Student: Which surface of the target does the binder cover?

Tutor: The target is a PTS sugar transporter from Turicibacter, or possibly one domain of it. The modelled site takes in the N-terminus, some neighbouring strands, and a loop running into a helix near the C-terminus. Every structure and outcome here is computed, and none is measured in a laboratory.

Student: The target sequence is: MRMYQIKFHSIEDVKAFVNIANHYGYEIQLQRDAYQVDAKSILGVLSLGIGVPMTVLAYTLNASALKRELTSYLI

The starting antibody Fv, numbered sequentially along each chain, is: VH: EVQLLESGGGLVQPGGSLRLSCAASGFTFEDSDGSWVRQAPGKGLELVSDINSKDDDLATYYSDSVKDRFTISRDDSKNTLYLQMNSLRAEDTAVYYCTVTNEGDETYWGQGTLVTVSS VL: DIQLTQSPSSLSASVGDRVTITCRASQSSPYKLTVIHHWYQQKPGKAPKLLIYRVSNLASGVPSRFSGSGSGTDFTLTISSLQPEDFATYYCQHFVQLPFTFGGGTKVEIK

Backbone model:
Amino acid sequence: MRMYQIKFHSIEDVKAFVNIANHYGYEIQLQRDAYQVDAKSILGVLSLGIGVPMTVLAYTLNASALKRELTSYLI
Amino acid sequence: EVQLLESGGGLVQPGGSLRLSCAASGFTFEDSDGSWVRQAPGKGLELVSDINSKDDDLATYYSDSVKDRFTISRDDSKNTLYLQMNSLRAEDTAVYYCTVTNEGDETYWGQGTLVTVSS
Amino acid sequence: DIQLTQSPSSLSASVGDRVTITCRASQSSPYKLTVIHHWYQQKPGKAPKLLIYRVSNLASGVPSRFSGSGSGTDFTLTISSLQPEDFATYYCQHFVQLPFTFGGGTKVEIK
Repeated sequence: MRMYQIKFHSIEDVKAFVNIANHYGYEIQLQRDAYQVDAKSILGVLSLGIGVPMTVLAYTLNASALKRELTSYLI
Repeated sequence: EVQLLESGGGLVQPGGSLRLSCAASGFTFEDSDGSWVRQAPGKGLELVSDINSKDDDLATYYSDSVKDRFTISRDDSKNTLYLQMNSLRAEDTAVYYCTVTNEGDETYWGQGTLVTVSS
Repeated sequence: DIQLTQSPSSLSASVGDRVTITCRASQSSPYKLTVIHHWYQQKPGKAPKLLIYRVSNLASGVPSRFSGSGSGTDFTLTISSLQPEDFATYYCQHFVQLPFTFGGGTKVEIK
């Protein structure tokens, strides 16, 4: 499993992130504190908020393609 | 067809050095993670070192047993993975396999190269 | 470190038998997701070969008699009808956190 730290600066960032997550067949979760949601669900991701650090959990060993698409959100 | 070919193994005295190479062919190595795994005679498999793709900042891992003595590296222009082994000890005697894990999470293994550390 | 305990350490079986090998992790994942496991086959004098990736996915070129399953800390490799070429040692590996340790192996022998 791969983990990346990200942060959203706007609702447009959330929309773009969810679209990116839906390009991948493997499971992707987004975690903030004890809260963990499906990264492919716009409502789930919005519930975590904006402007706070979050962890992307990618259920794969090699997530190079995903990381390339997440570059603008990485912290 | 994916192929991994290790080289650089041999007989060396304790305290000596060896450099292992692993030449990859049949796909683009730069998008893959690389590792070295060893198997001592009659024993199981042990992860020695890991190096991520450049997309994951070429991050490295070393097992405690080899940390500060071994250095993993890669040259993506040559599709090659390396292991520099310094200050070798008798307990480093093993067959060393390189592995590559592609973006589909399939892991490929080389045929291995024998390293014998003996006085 | 996460320890993997494979069971049994060895077994004897006949061609055509159903064989099940288990791999138990010392800890569960702190995440809601199943821990990623691979299964490998190794014949004497040969390199390991990937059989199953990400718990249940059959690797390219591997016969469909091999299957993997599991959740939590318990994972299994199943060979539905053992063939002569399946006599080997089988290893599991976890990918929860470094070091990505291997199980101790299960040797499958002809009876």

Each step is compared with the baseline, the best design so far. What does heavy-chain D105Y do?

Tutor: It is predicted to be deleterious. A small acid in CDR-H3 becomes a large aromatic residue. The model cannot place either this variant or the starting design reliably on the target, so no particular contact accounts for the loss. The starting design remains the baseline.

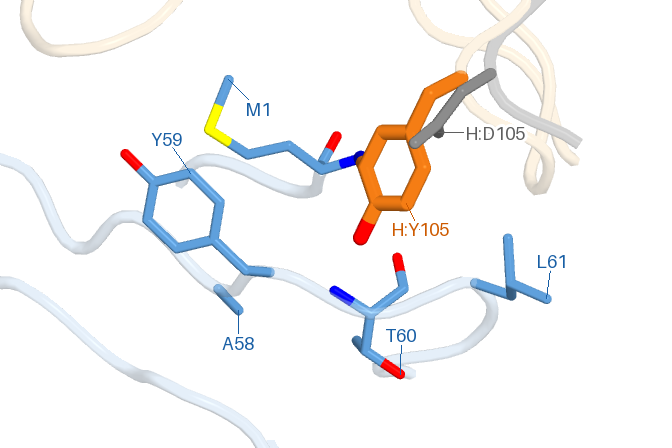
Heavy-chain D105Y near target M1 and A58 to L61, with the old binder laid onto the new pose, the old side chain gray, the new one orange and target residues blue. In every panel, a dashed line is a polar contact in that particular model; the discussion ignores those that don't recur across predictions.

Student: What about light-chain Y31L + V35T?

Tutor: The pair is predicted to be neutral and is not kept. Both edits lie in CDR-L1: one trades an aromatic ring for a branched hydrophobic group, and the other replaces a methyl with a hydroxyl. The binding geometry stays uncertain, so this says little about what either position prefers.

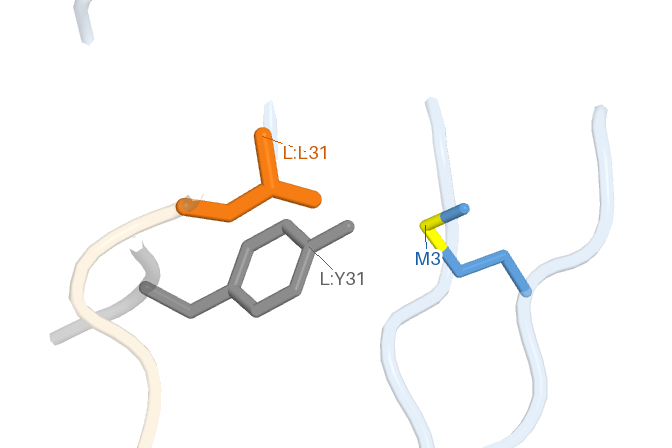
Light-chain Y31L near target M3, with the old binder laid onto the new pose.

Student: And heavy-chain S53L + light-chain F95Y?

Tutor: That comes out behind in the prediction. CDR-H2 loses a small hydrogen-bonding side chain, while a ring in CDR-L3 gains a hydroxyl. Without a dependable pose, or either edit tested alone, the cause is unclear.

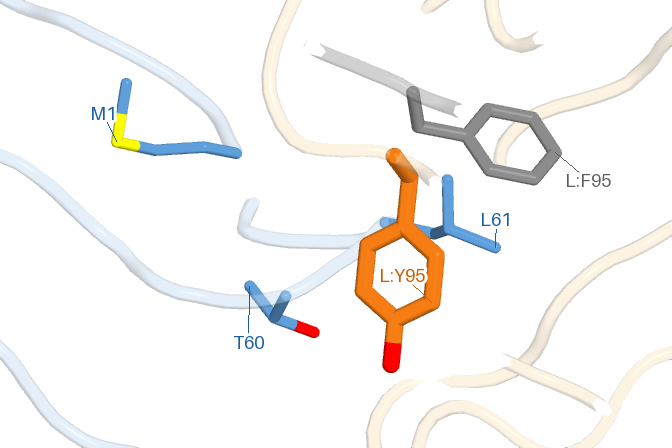
Light-chain F95Y with target M1, T60 and L61.

Student: How does light-chain R54D fare?

Tutor: It is disfavored by the calculation. The edit reverses a charge in CDR-L2 and shortens the side chain considerably. Either change could matter, but the placement is too uncertain before and after to tell.

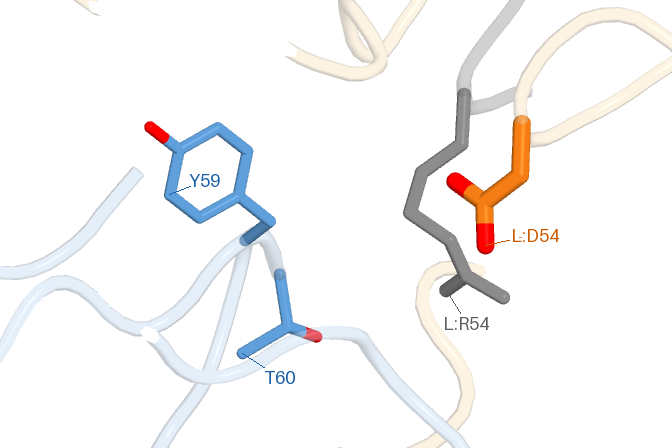
Light-chain R54D with target Y59 and T60.

Student: What happens with heavy-chain D55Y?

Tutor: The prediction is essentially unchanged. An aromatic ring replaces one of a run of aspartates in CDR-H2, and the complex remains poorly defined. The baseline keeps its aspartate.

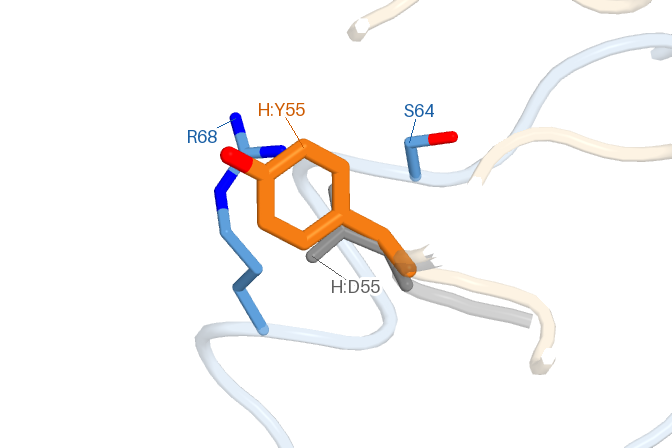
Heavy-chain D55Y with target S64 and R68.

Student: What about heavy-chain D105V + light-chain L33W?

Tutor: This variant is less likely to bind, by the model. Again there are no trustworthy contacts to compare. Losing heavy-chain D105 has now accompanied a setback with both tyrosine and valine, which hints that the aspartate is useful, though here the bulky tryptophan in CDR-L1 could be responsible.

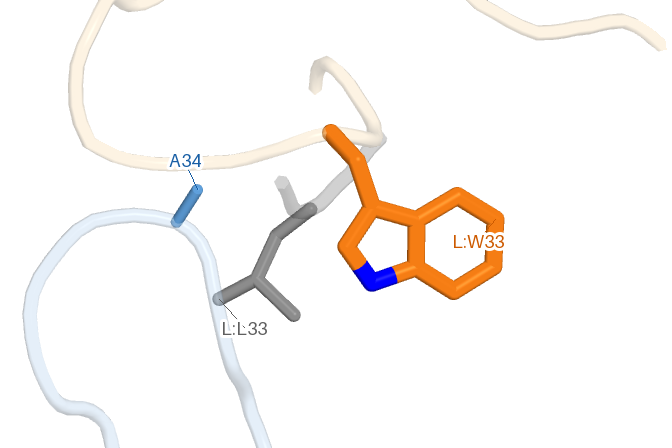
Light-chain L33W near target A34, with the old binder laid onto the new pose.

Student: And heavy-chain S53R + D55G?

Tutor: The combination is predicted to be deleterious. It makes CDR-H2 less negative, adding a long basic side chain and removing an acid, and glycine may also loosen the loop. The pose stays unresolved and offers no explanation, so we still have the starting design as baseline.

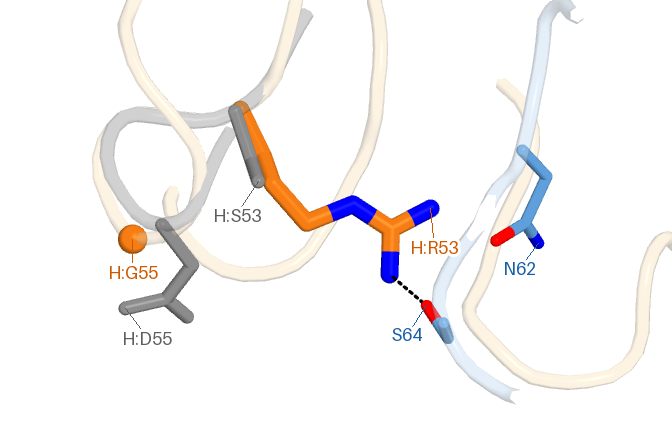
Heavy-chain S53R + D55G near target N62 and S64, with the old binder laid onto the new pose.

Student: What does light-chain P30K do?

Tutor: It is predicted to be beneficial and becomes the baseline. The model now settles on a pose, yet the new lysine in CDR-L1 has no consistent partner on the target, so the effect is probably indirect. Proline restricts the backbone, and removing it may let the loop present its other residues better.

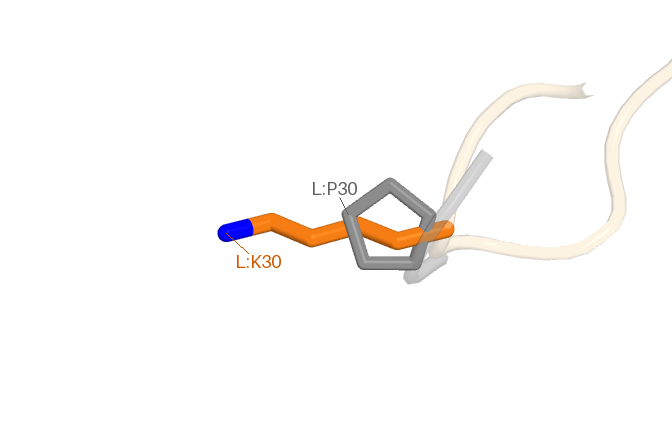
Light-chain P30K, with no target residue close enough to be drawn.

Student: With that lysine in place, how does heavy-chain D33S fare?

Tutor: It comes out behind in the prediction. In the baseline, this CDR-H1 aspartate forms a salt bridge with target R2. With serine, the binder can no longer be placed with confidence. Serine is shorter and uncharged, so the likely cost is the loss of a negative partner for that arginine.

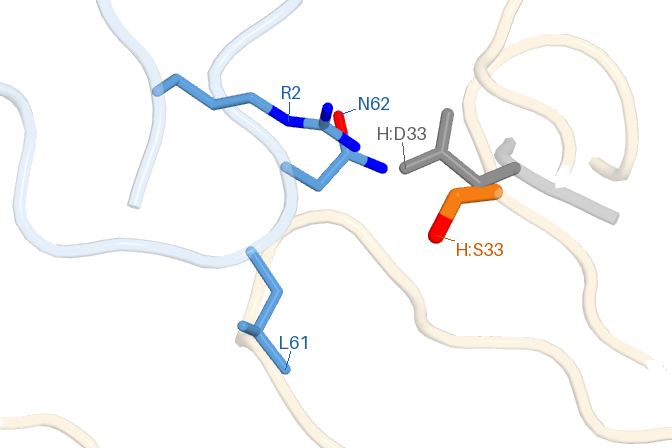
Heavy-chain D33S with target R2, L61 and N62.

Student: What about heavy-chain S32K + light-chain L33R?

Tutor: The calculation strongly disfavors it. In the baseline, heavy-chain S32 only grazes target N62, while light-chain L33 rests against target Y59. The variant loses the defined pose. Arginine may be a poor substitute for leucine against an aromatic ring here, or lysine may be awkward beside the target's loop. This step cannot separate the two.

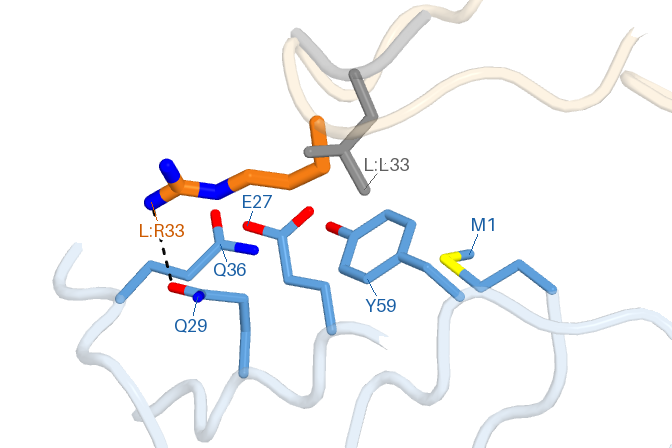
Light-chain L33R with target M1, E27, Q29, Q36 and Y59.

Student: And light-chain S29Y?

Tutor: It falls far behind in the prediction. The serine makes only a glancing contact with target M1, and with tyrosine the pose becomes unreliable. So faint a contact does not explain so large a drop. The ring may crowd the target's N-terminus or disturb CDR-L1, a reminder that a lightly engaged position need not have room to spare.

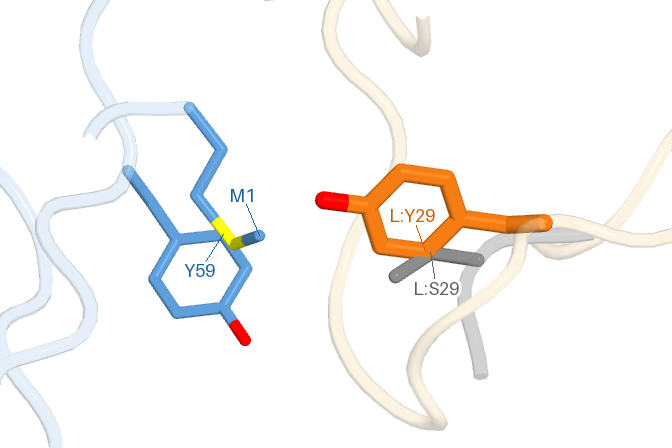
Light-chain S29Y with target M1 and Y59.

Student: What happens with light-chain Y31K?

Tutor: Binding is less likely, by the model. The baseline's tyrosine lies against target M1, M3, Q31 and L57, a largely hydrophobic patch, whereas the lysine variant has no well-defined placement. The patch probably suits a nonpolar surface better than a charged tip. That fits the earlier neutral result with leucine, although that came alongside another edit and without a clear pose.

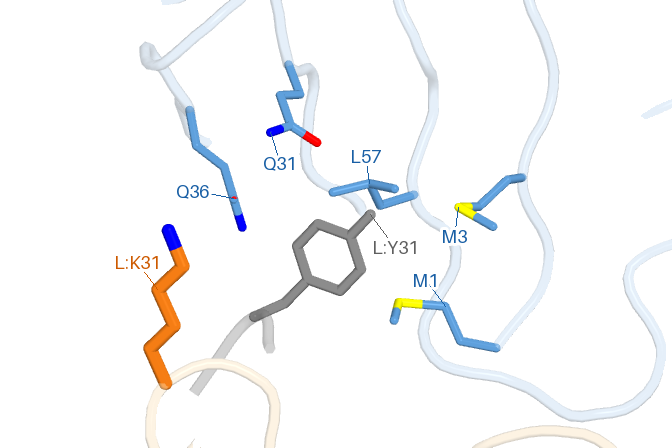
Light-chain Y31K with target M1, M3, Q31, Q36 and L57, with the variant laid onto the earlier design's pose.

Student: How about light-chain F95V?

Tutor: It is disfavored by the calculation. Like phenylalanine, valine touches target L61 and makes a backbone-to-backbone hydrogen bond with target M1. Nearby, light-chain V96 gains its own backbone bond to M1, and light-chain F100 comes against L61. Across the interface, however, heavy-chain D31 loses its backbone hydrogen bond to target S64.

The smaller side chain may let the binder shift, gaining contacts on one side at the expense of the other, though these changes do not fully explain the result. Phenylalanine stays.

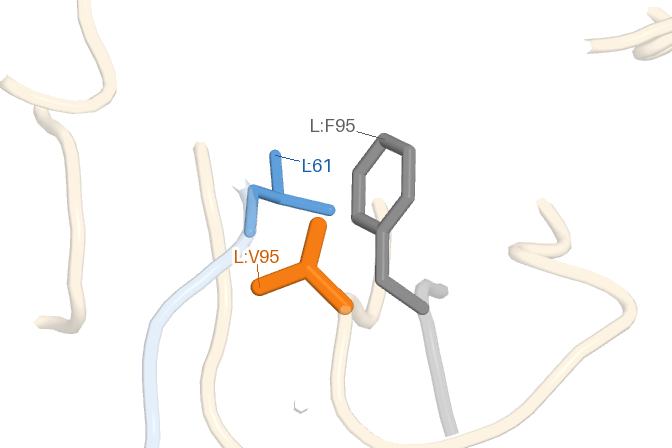
Light-chain F95V with target L61.

Student: What about heavy-chain D105E + light-chain V35I?

Tutor: The pair is predicted to be strongly deleterious, although each side chain grows by just one carbon. In the baseline, heavy-chain D105 hydrogen-bonds to target T60 and to the backbone of L61 and N62, fitting closely against T60 and L61. Light-chain V35 merely brushes target Y59. After the edits, the model loses its confidence in the pose.

Glutamate keeps the charge but may reach too far for those hydrogen bonds. A need for aspartate's exact length and polarity would also fit the tyrosine and valine results, but the isoleucine could contribute to this loss.

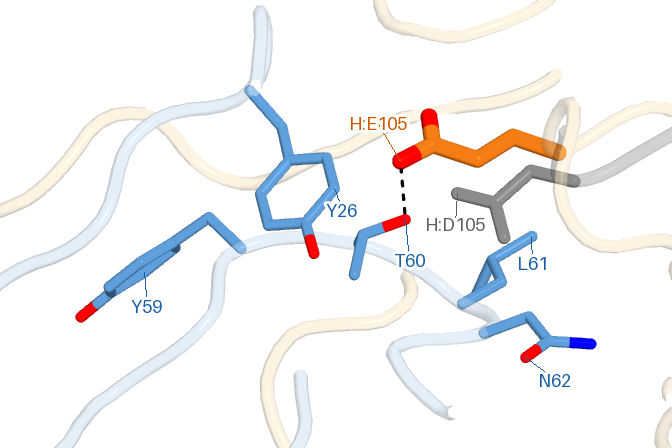
Heavy-chain D105E with target Y26, Y59, T60, L61 and N62.

Student: And heavy-chain D31H + light-chain V96L?

Tutor: That comes out far ahead in the prediction and becomes the baseline. In CDR-H1, the aspartate's salt bridge with target R68 gives way to a histidine that both hydrogen-bonds to the arginine and lies against it. The backbone hydrogen bonds to target N62 and S64 survive. In CDR-L3, leucine just reaches target M1, where valine had no persistent contact. Heavy-chain D55 also gains a hydrogen bond to target S64.

Histidine offers a flat ring as well as polar atoms, which may suit an arginine that has other acidic partners in heavy-chain D55 and E103. Neither edit is tested alone, though, so the gain belongs to the pair.

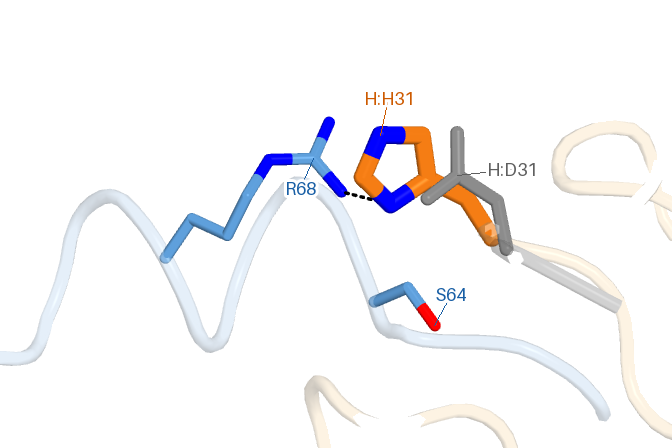
Heavy-chain D31H with target S64 and R68.

Student: Which design is best overall?

Tutor: The one carrying light-chain P30K + V96L and heavy-chain D31H. It is far ahead of the start in the prediction, with a moderately confident interface. Its sequence is: VH: EVQLLESGGGLVQPGGSLRLSCAASGFTFEHSDGSWVRQAPGKGLELVSDINSKDDDLATYYSDSVKDRFTISRDDSKNTLYLQMNSLRAEDTAVYYCTVTNEGDETYWGQGTLVTVSS VL: DIQLTQSPSSLSASVGDRVTITCRASQSSKYKLTVIHHWYQQKPGKAPKLLIYRVSNLASGVPSRFSGSGSGTDFTLTISSLQPEDFATYYCQHFLQLPFTFGGGTKVEIK

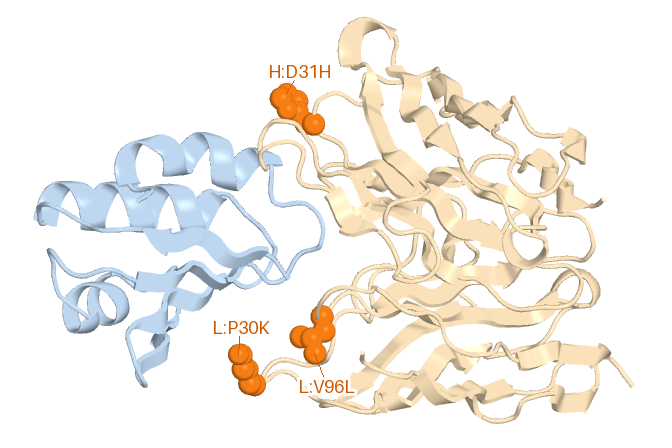
The whole final complex, with the target pale blue, the binder pale orange and side chains that differ from the start shown as orange spheres.

Student: So what does this target want from a binder?

Tutor: The predictions favor acidic and polar groups facing its basic residues. Heavy-chain D33 pairs with target R2, D56 with R2 and K67, and D57 with K67. Target R68 takes salt bridges from heavy-chain D55 and E103, plus the ring of H31. Along target T60 to N62, the model favors a short hydrogen-bonding acid at heavy-chain position 105, while heavy-chain S53 and D55 bond to target S64.

The light chain supplies mainly hydrophobic surface. Its Y31 covers the patch around target M3 and L57, its L33 and I36 meet target Y59, as does R54, and its I36, H38 and F95 gather around target L61. Many of these residues are never varied, so their roles rest on the modelled structure alone.

The calculations argue against removing the acid at heavy-chain 33 or 105. In the light chain, they disfavor a bulky ring at 29, lysine at 31, an acid at 54 and shrinking F95, and they prefer lysine to proline at 30, even though it has no lasting contact with the target.